The target was a universal stress protein, with the sequence: MKDILIAVDGSAKTISKGMRLSVAKTLSNVCPDSKILFCQITDKNIIELDIDLFFKYDHLLCGTKADIDLIYSIDDFDHKFLITDNSNIESSENLNVILY

The starting antibody Fv was: VH: DVQLQESGPSLVKPSQTLSLTCSVTGDSVKRNFWSWIRKFPGNRLEYMGYVNLEGNAYYNPSLKSRISITRDTSKNQYYLDLNSVTTEDTATYYCANNRGTYWGQGTLVTVSA VL: DIVLTQSPATLSVTPGNSVSLSCRASQSIDFFLHWYQQKSHESPRLLIKYADIRLSGIPSRFRGRGRGTRFRLSINSVETEDFGMYFCQQVFNLHSTFGGGTKLEIK

A model of the two together, with the target as the first chain:
Amino acid sequence: MKDILIAVDGSAKTISKGMRLSVAKTLSNVCPDSKILFCQITDKNIIELDIDLFFKYDHLLCGTKADIDLIYSIDDFDHKFLITDNSNIESSENLNVILY
Amino acid sequence: DVQLQESGPSLVKPSQTLSLTCSVTGDSVKRNFWSWIRKFPGNRLEYMGYVNLEGNAYYNPSLKSRISITRDTSKNQYYLDLNSVTTEDTATYYCANNRGTYWGQGTLVTVSA
Amino acid sequence: DIVLTQSPATLSVTPGNSVSLSCRASQSIDFFLHWYQQKSHESPRLLIKYADIRLSGIPSRFRGRGRGTRFRLSINSVETEDFGMYFCQQVFNLHSTFGGGTKLEIK
């Protein structure tokens, strides 16, 4: 049993096919009985997302530049994933960055 | 699996602070978004607010001057404090995850002189 | 505030018949509407999220539809365990609100 955070960079206004593929790949690579929290990172806070709606509705994201420091303030997950198109953000021991 | 249980006083006097605890088992209070909802006599439901992953809370504007939602991650609990209560705050109080898939059993709080 | 108006307030039905419950929003909320069931002495149970997505474990006789300001929850062939209160909730904004409820009772 793993506790997984999957965060999407909230700076995109529209959810792209590439973003959805990256989320889907990440979901397929985690243990089947994992507990997954799905959210977006905005400029000021972390907002809960619904995975079913994320694959159904293109306009869930706030469109504000993500403050990456917010994700580092969150611990107690076995794995944290950030789905982003910002190539300046690098993976670390406690954060797996997935570029789309 | 995930279970939530409300605890606290069943009777509170007007002008006092109503304080409730939600004890969480089967999940960590750090790993979810947690909310409070209340049900008034007459079956009217009111969403009160939630605490996020960072421990920051967001409140129903009608309650914003009186409400506080906090958590204690070492006890795996989160809390409701409602200040300056009146008889209109008499309700059954529920804790729930913010997505609404797990609910506590509810606790009736009566505000009476 | 976004006001949700549920109708009828009470709906009497013989088991086996079908019913439709209405929820109307005071402004467009797109599909950002949830449906809950609450039986006597129980906590609310989420049935339908986002207008038409049935949660796992919810019988297929429950169906949601609607978008904008008009929403319906259909229950085909009502069973005795279905009697109770039904609430809609808008999640369009942070100031989430609930409808006043529809009581489903045996005729």

Every structure and binding outcome here was computed, and none was measured in an experiment.

Round 1 paired heavy-chain Ser28→Gly with light-chain Phe32→Thr (numbering is sequential along each chain). The serine had only grazed target Asp76, and the phenylalanine target Leu53 and Leu60. Predicted binding was about the same, so the starting design remained the baseline. Neither new residue made a lasting contact, which suggested that the original side chains had contributed little.

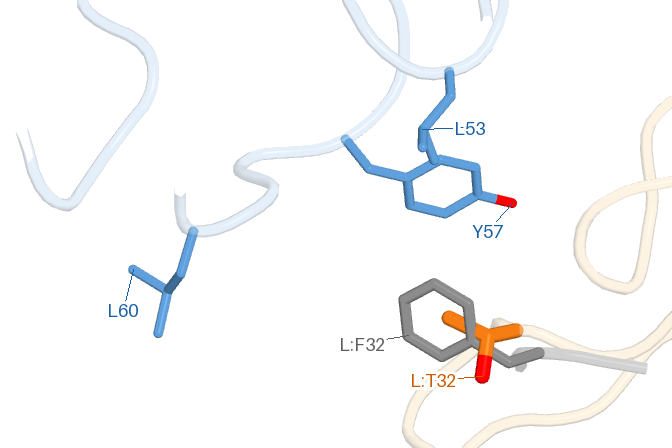
Light-chain Phe32→Thr, with the old side chain in gray, the new one in orange, and target Leu53, Tyr57 and Leu60 in blue. Each close-up shows one of several predicted models, with close polar atoms joined by dashes; the text follows the consensus of the predictions, so the two can differ.

Round 2 tried light-chain Lys49→Arg and Tyr50→Met. The lysine, a framework residue, had formed salt bridges with target Asp50 and Asp52, while the tyrosine lay against target Asp50 and Leu53. The calculation strongly disfavored the pair. The variant could not be placed reliably on the target, so there were no contacts to show which mutation was responsible.

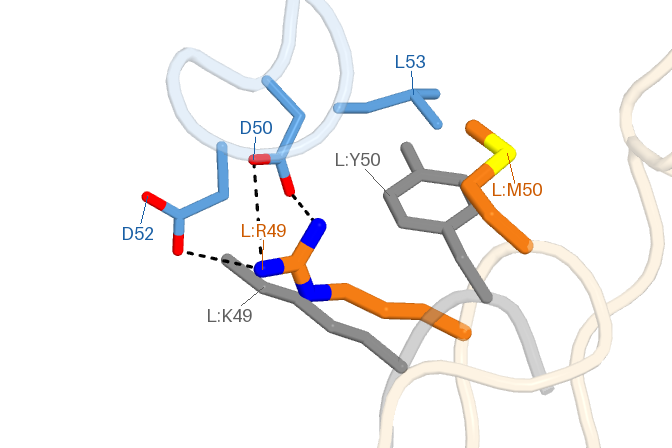
Light-chain Lys49→Arg and Tyr50→Met, with target Asp50, Asp52 and Leu53.

Round 3 combined heavy-chain Arg99→Lys with light-chain Tyr50→Lys. The arginine, in CDR-H3, had rested on target Glu48 and paired with Asp50, and the tyrosine had covered target Asp50 and Leu53. The result was a large predicted loss, again without a dependable model of the complex. Placing more positive charge near these acidic residues was apparently not enough, and the removal of the tyrosine ring, shared with round 2, was a plausible cause.

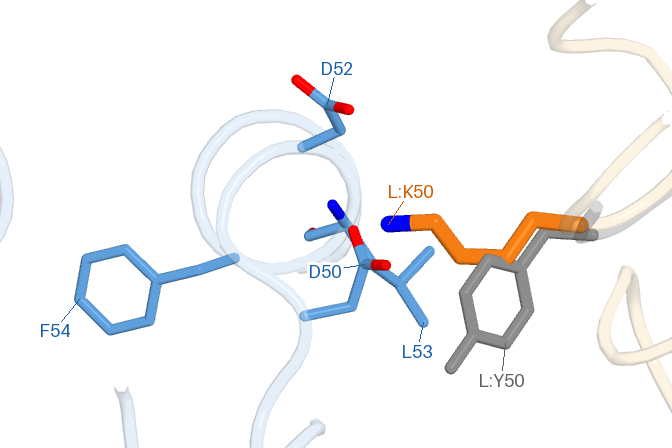
Light-chain Tyr50→Lys, overlaid on the earlier design's pose, with target Asp50, Asp52, Leu53 and Phe54.

Round 4 introduced heavy-chain Asn32→Arg and light-chain Asp30→Glu. The asparagine had brushed target Leu37 and Glu48, and the aspartate had no regular partner. Predicted binding was stronger, and both mutations entered the baseline. The arginine lightly touched target Asp3, Lys35, Ile36, Leu37 and Phe77, while the glutamate remained unengaged. Elsewhere, heavy-chain Phe33 lost its packing against target Leu37, and heavy-chain Tyr58 its hydrogen bond to target Asn45. A positive charge near target Asp3 may have helped, but the contacts did not clearly explain the gain, and the mutations were not tried separately.

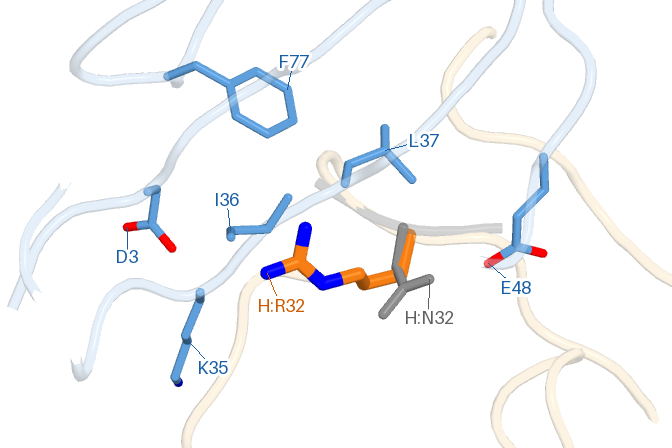
Heavy-chain Asn32→Arg, with target Asp3, Lys35, Ile36, Leu37, Glu48 and Phe77.

In round 5, heavy-chain Arg99→Gln replaced the side chain that lay along target Glu48 and formed a salt bridge with Asp50. The mutation was predicted to be tolerated, with no advantage, and the baseline stood. Glutamine kept the packing but lost the salt bridge, implying that a charge was not essential here.

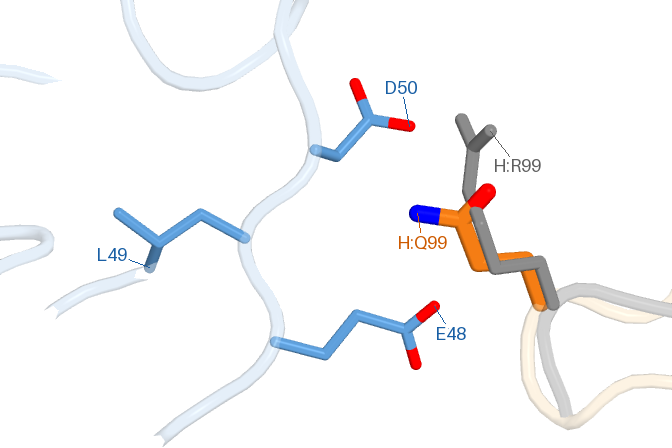
Heavy-chain Arg99→Gln, with target Glu48, Leu49 and Asp50.

Round 6 tested heavy-chain Arg31→Lys. The arginine had packed against target Asp3, Asp76 and Phe77, with salt bridges to the aspartates and a hydrogen bond to the Asp76 backbone. The calculation had no real preference, so the baseline was unchanged. Lysine preserved most of these contacts, and heavy-chain Lys30 took over the salt bridge to target Asp76, which may be why either basic residue served.

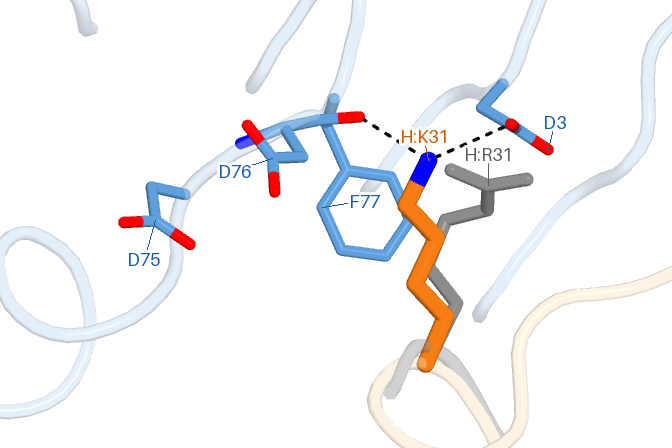
Heavy-chain Arg31→Lys, with target Asp3, Asp75, Asp76 and Phe77.

Round 7 made heavy-chain Arg31→Lys together with heavy-chain Glu54→Leu. The arginine had engaged target Asp3, Asp76 and Phe77, and the glutamate, in CDR-H2, had leaned on target Ile46. This pair was favored by the calculation and became the baseline. The lysine behaved as before, while the leucine spread across target Asn45, Ile46 and Leu70. Heavy-chain Phe33 also gained packing against target Ile47, and heavy-chain Asn52 a hydrogen bond to target Asn45. Since the lysine alone had been neutral, the leucine was the likely source of the gain, presumably because a nonpolar side chain suited this largely aliphatic patch better than a carboxylate.

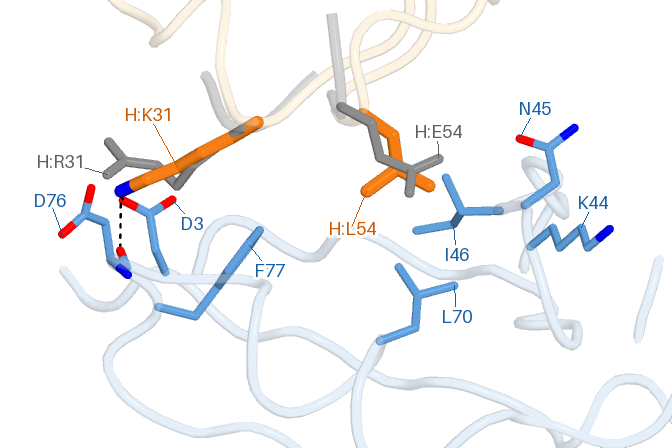
Heavy-chain Arg31→Lys and Glu54→Leu, with target Asp3, Lys44, Asn45, Ile46, Leu70, Asp76 and Phe77.

The mutation in round 8 was light-chain Tyr50→Asn, replacing the ring that lay against target Asp50 and Leu53. Predicted binding was weaker, and tyrosine was retained. Asparagine hydrogen-bonded to target Asp50 and still touched Leu53, but the surrounding contacts shifted. Some new packing appeared, while light-chain Phe31, Lys49 and Ile53 stopped packing against target Leu53, Asp52 and Lys56, respectively. The bulky ring may have helped seat these neighbors.

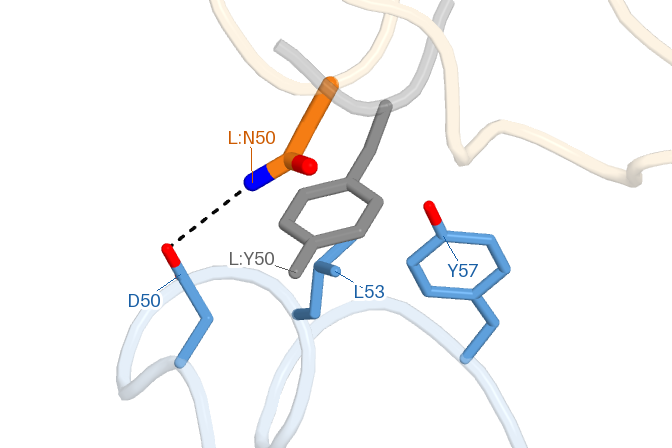
Light-chain Tyr50→Asn, with target Asp50, Leu53 and Tyr57.

Round 9 brought heavy-chain Lys31→Arg and light-chain Asp52→Glu. The lysine had contacted target Asp3, Asp76 and Phe77, and the aspartate had made a salt bridge with target Lys56 and a hydrogen bond to Tyr57. There was no clear predicted gain or loss, and neither mutation was kept. Glutamate reproduced the aspartate's polar contacts, and arginine took the target Asp76 salt bridge back from heavy-chain Lys30. Both swaps conserved charge, which probably accounted for the even result.

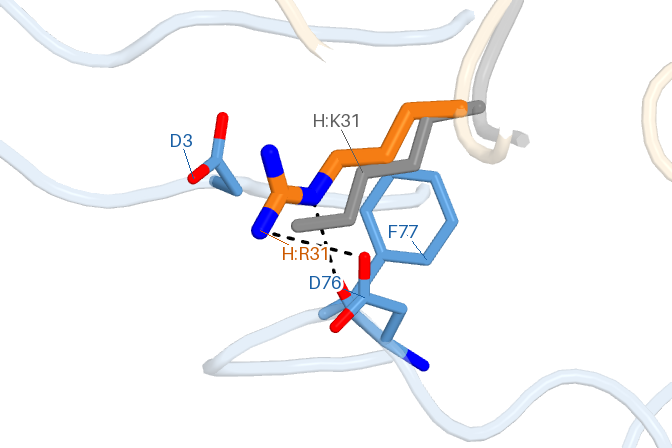
Heavy-chain Lys31→Arg, with target Asp3, Asp76 and Phe77.

Round 10 coupled heavy-chain Lys31→Arg, again beside target Asp3, Asp76 and Phe77, with heavy-chain Tyr58→Val, where the tyrosine no longer had a stable contact. The pair was predicted to be tolerated but did not displace the baseline. Arginine held the same partners and valine found none. Heavy-chain Leu54 and Asn56 lost contact with target Asn45, so those interactions seemed to be of modest value.

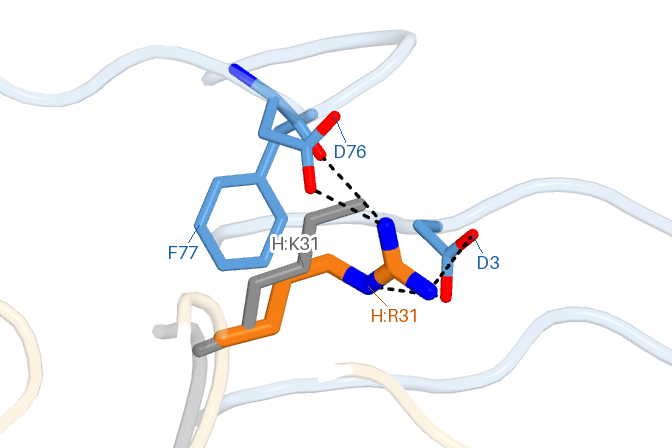
Heavy-chain Lys31→Arg, shown beside target Asp3, Asp76 and Phe77.

Round 11 tried heavy-chain Arg32→Ser and Leu53→Glu. In this baseline the arginine formed a salt bridge with target Asp3, and the leucine sat among target Leu37, Ile46 and Phe77. The combination was predicted to be severely damaging. Serine made no lasting contact, and glutamate lay against target Leu37 and Ile46. Both the missing salt bridge and the cost of stripping water from a carboxylate on a hydrophobic surface could have contributed.

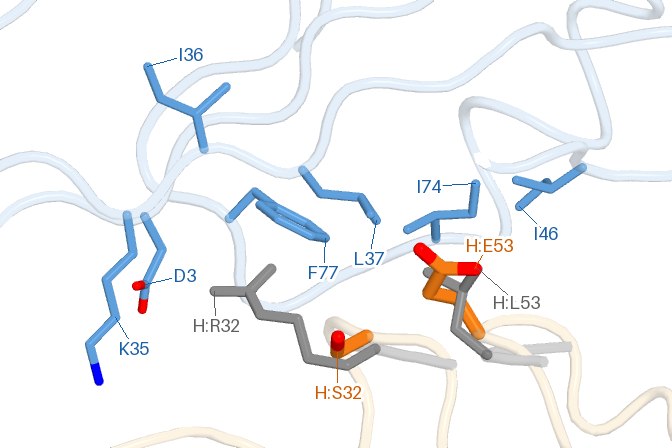
Heavy-chain Leu53→Glu and Arg32→Ser, with target Asp3, Lys35, Ile36, Leu37, Ile46, Ile74 and Phe77.

Round 12 changed only that partner of target Asp3, through heavy-chain Arg32→Gln. A predicted loss followed. Glutamine found no stable contact and no other interactions changed, which pointed to the salt bridge as the reason arginine was preferred.

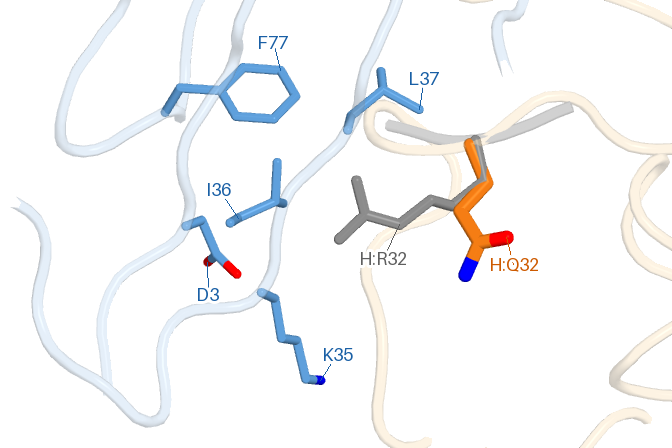
Heavy-chain Arg32→Gln, with target Asp3, Lys35, Ile36, Leu37 and Phe77.

Round 13 combined light-chain Phe31→Leu and Lys49→Arg. The phenylalanine had packed against target Leu53 and Tyr57, and the lysine had bridged target Asp50 and Asp52. The calculation disfavored this variant. Leucine reached only target Tyr57, and arginine paired only with target Asp50. Although both swaps were conservative, their different shapes seemed to fit less well, and either could have caused the loss.

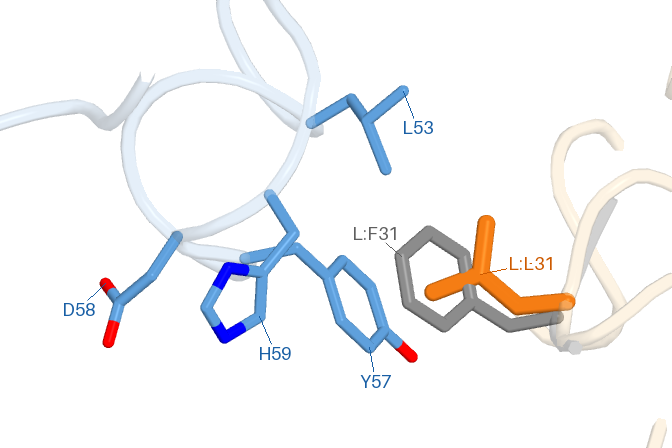
Light-chain Phe31→Leu, with target Leu53, Tyr57, Asp58 and His59.

In round 14 the mutations were light-chain Phe32→Tyr and Asp52→Tyr. The phenylalanine had skimmed target Leu53 and His59, while the aspartate had made polar contacts with target Lys56 and Tyr57. Predicted binding was far weaker. No trustworthy arrangement of the complex emerged, so a lost salt bridge or crowding by the tyrosines could only be conjectured.

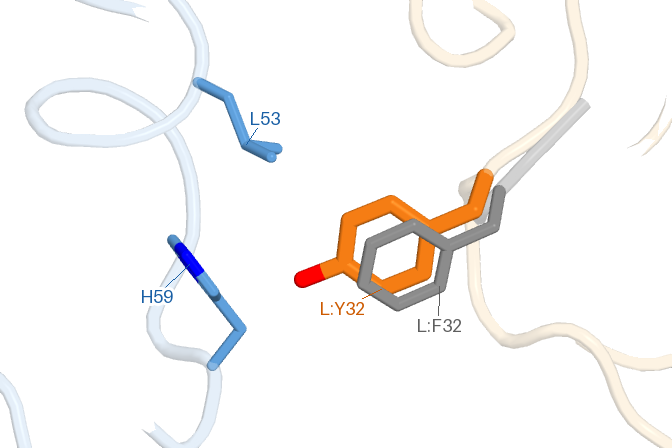
Light-chain Phe32→Tyr, overlaid on the earlier design's pose, with target Leu53 and His59.

Round 15 introduced heavy-chain Leu54→His and light-chain Ile53→Gln. The leucine had covered target Asn45, Ile46 and Leu70, and the isoleucine had rested on target Asp52 and Lys56. These mutations brought a large predicted loss, and the modelled complex was too uncertain to interpret. Making both hydrophobic side chains more polar may have weakened packing in both chains at once.

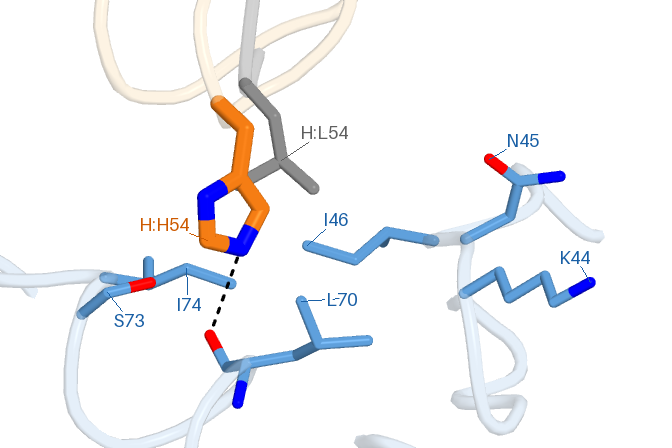
Heavy-chain Leu54→His, with target Lys44, Asn45, Ile46, Leu70, Ser73 and Ile74.

Round 16 paired heavy-chain Arg32→Ser with light-chain Phe31→Asp. The arginine had made its salt bridge with target Asp3, and the ring had lain against target Leu53 and Tyr57. The variant was heavily disfavored by the calculation. Serine again had no partner. Aspartate formed a salt bridge with target Lys56 and a hydrogen bond to Tyr57 but did not pack against Leu53, and light-chain Ile53 came away from target Lys56. The new polar contacts, including hydrogen bonds elsewhere, apparently could not make up for the missing arginine and aromatic ring.

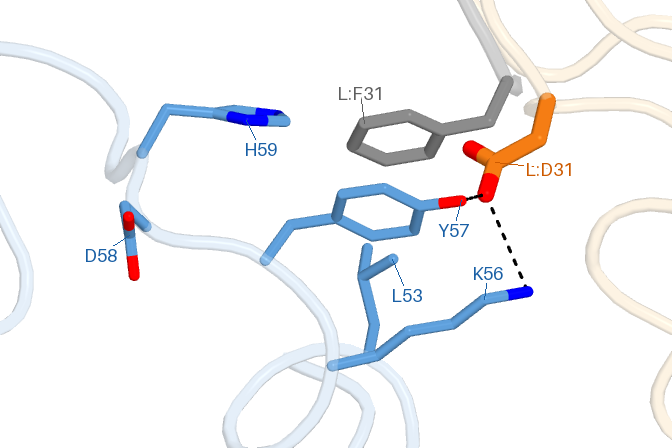
Light-chain Phe31→Asp, with target Leu53, Lys56, Tyr57, Asp58 and His59.

Round 17 tested heavy-chain Leu53→Ala, where the leucine had packed against target Leu37, Ile46 and Phe77. The mutation was predicted to be advantageous and joined the baseline. Alanine only just reached target Leu37 and Ile46, so the contacts did not explain the gain. One possibility was that the site was tight for a larger side chain, which would also fit the result with glutamate in round 11.

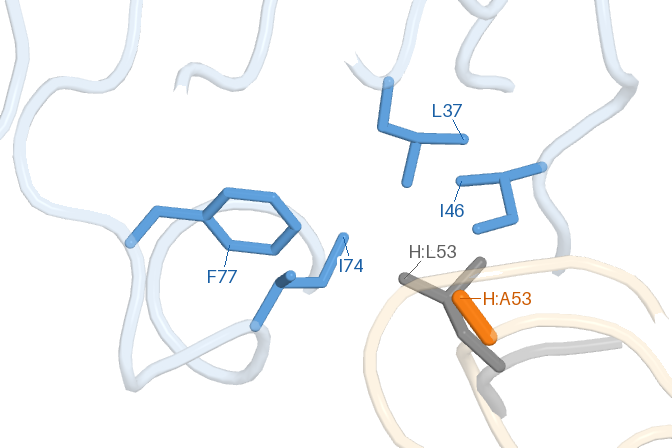
Heavy-chain Leu53→Ala, with target Leu37, Ile46, Ile74 and Phe77.

That design was the best overall, with a confidently modelled interface and far stronger predicted binding than the start. It carried heavy-chain Arg31→Lys, Asn32→Arg, Leu53→Ala and Glu54→Leu, along with light-chain Asp30→Glu.

Its sequence was: VH: DVQLQESGPSLVKPSQTLSLTCSVTGDSVKKRFWSWIRKFPGNRLEYMGYVNALGNAYYNPSLKSRISITRDTSKNQYYLDLNSVTTEDTATYYCANNRGTYWGQGTLVTVSA VL: DIVLTQSPATLSVTPGNSVSLSCRASQSIEFFLHWYQQKSHESPRLLIKYADIRLSGIPSRFRGRGRGTRFRLSINSVETEDFGMYFCQQVFNLHSTFGGGTKLEIK

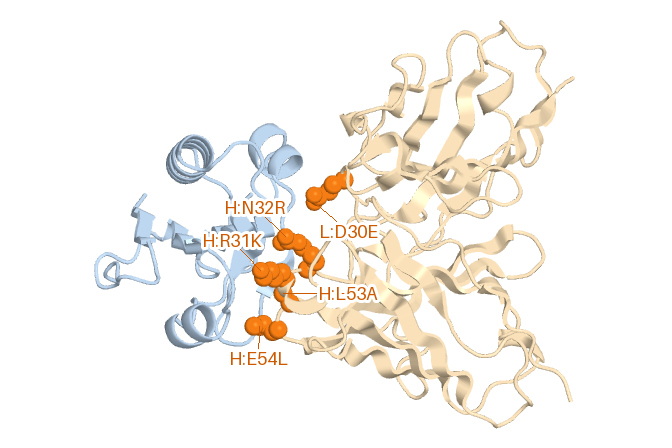
The whole final complex, with the target in pale blue, the binder in pale orange and the side chains that differ from the start as orange spheres.

Against this target, the predictions favored basic residues at heavy-chain positions 30 to 32, facing target Asp3, Asp75 and Asp76. Lysine or arginine served at heavy-chain 31, and arginine was preferred to neutral polar residues at 32. On the hydrophobic surface around target Leu37, Ile46, Leu70 and Ile74, the preferred heavy-chain arrangement was a small alanine at 53 and a leucine at 54, beside the unvaried Phe33. Heavy-chain 99 accepted arginine or glutamine against target Glu48.

In the light chain, the calculation favored aromatic rings at 31 and 50 around target Leu53, and lysine at 49 between target Asp50 and Asp52. It also favored either acidic residue at light-chain 52 and isoleucine at light-chain 53, both facing target Lys56. Of these light-chain preferences, only Tyr50 was tested in isolation. The changes to avoid, by these predictions, were removing those rings, neutralizing heavy-chain Arg32 and placing carboxylates against the hydrophobic patches, even where a new salt bridge or hydrogen bond came in exchange.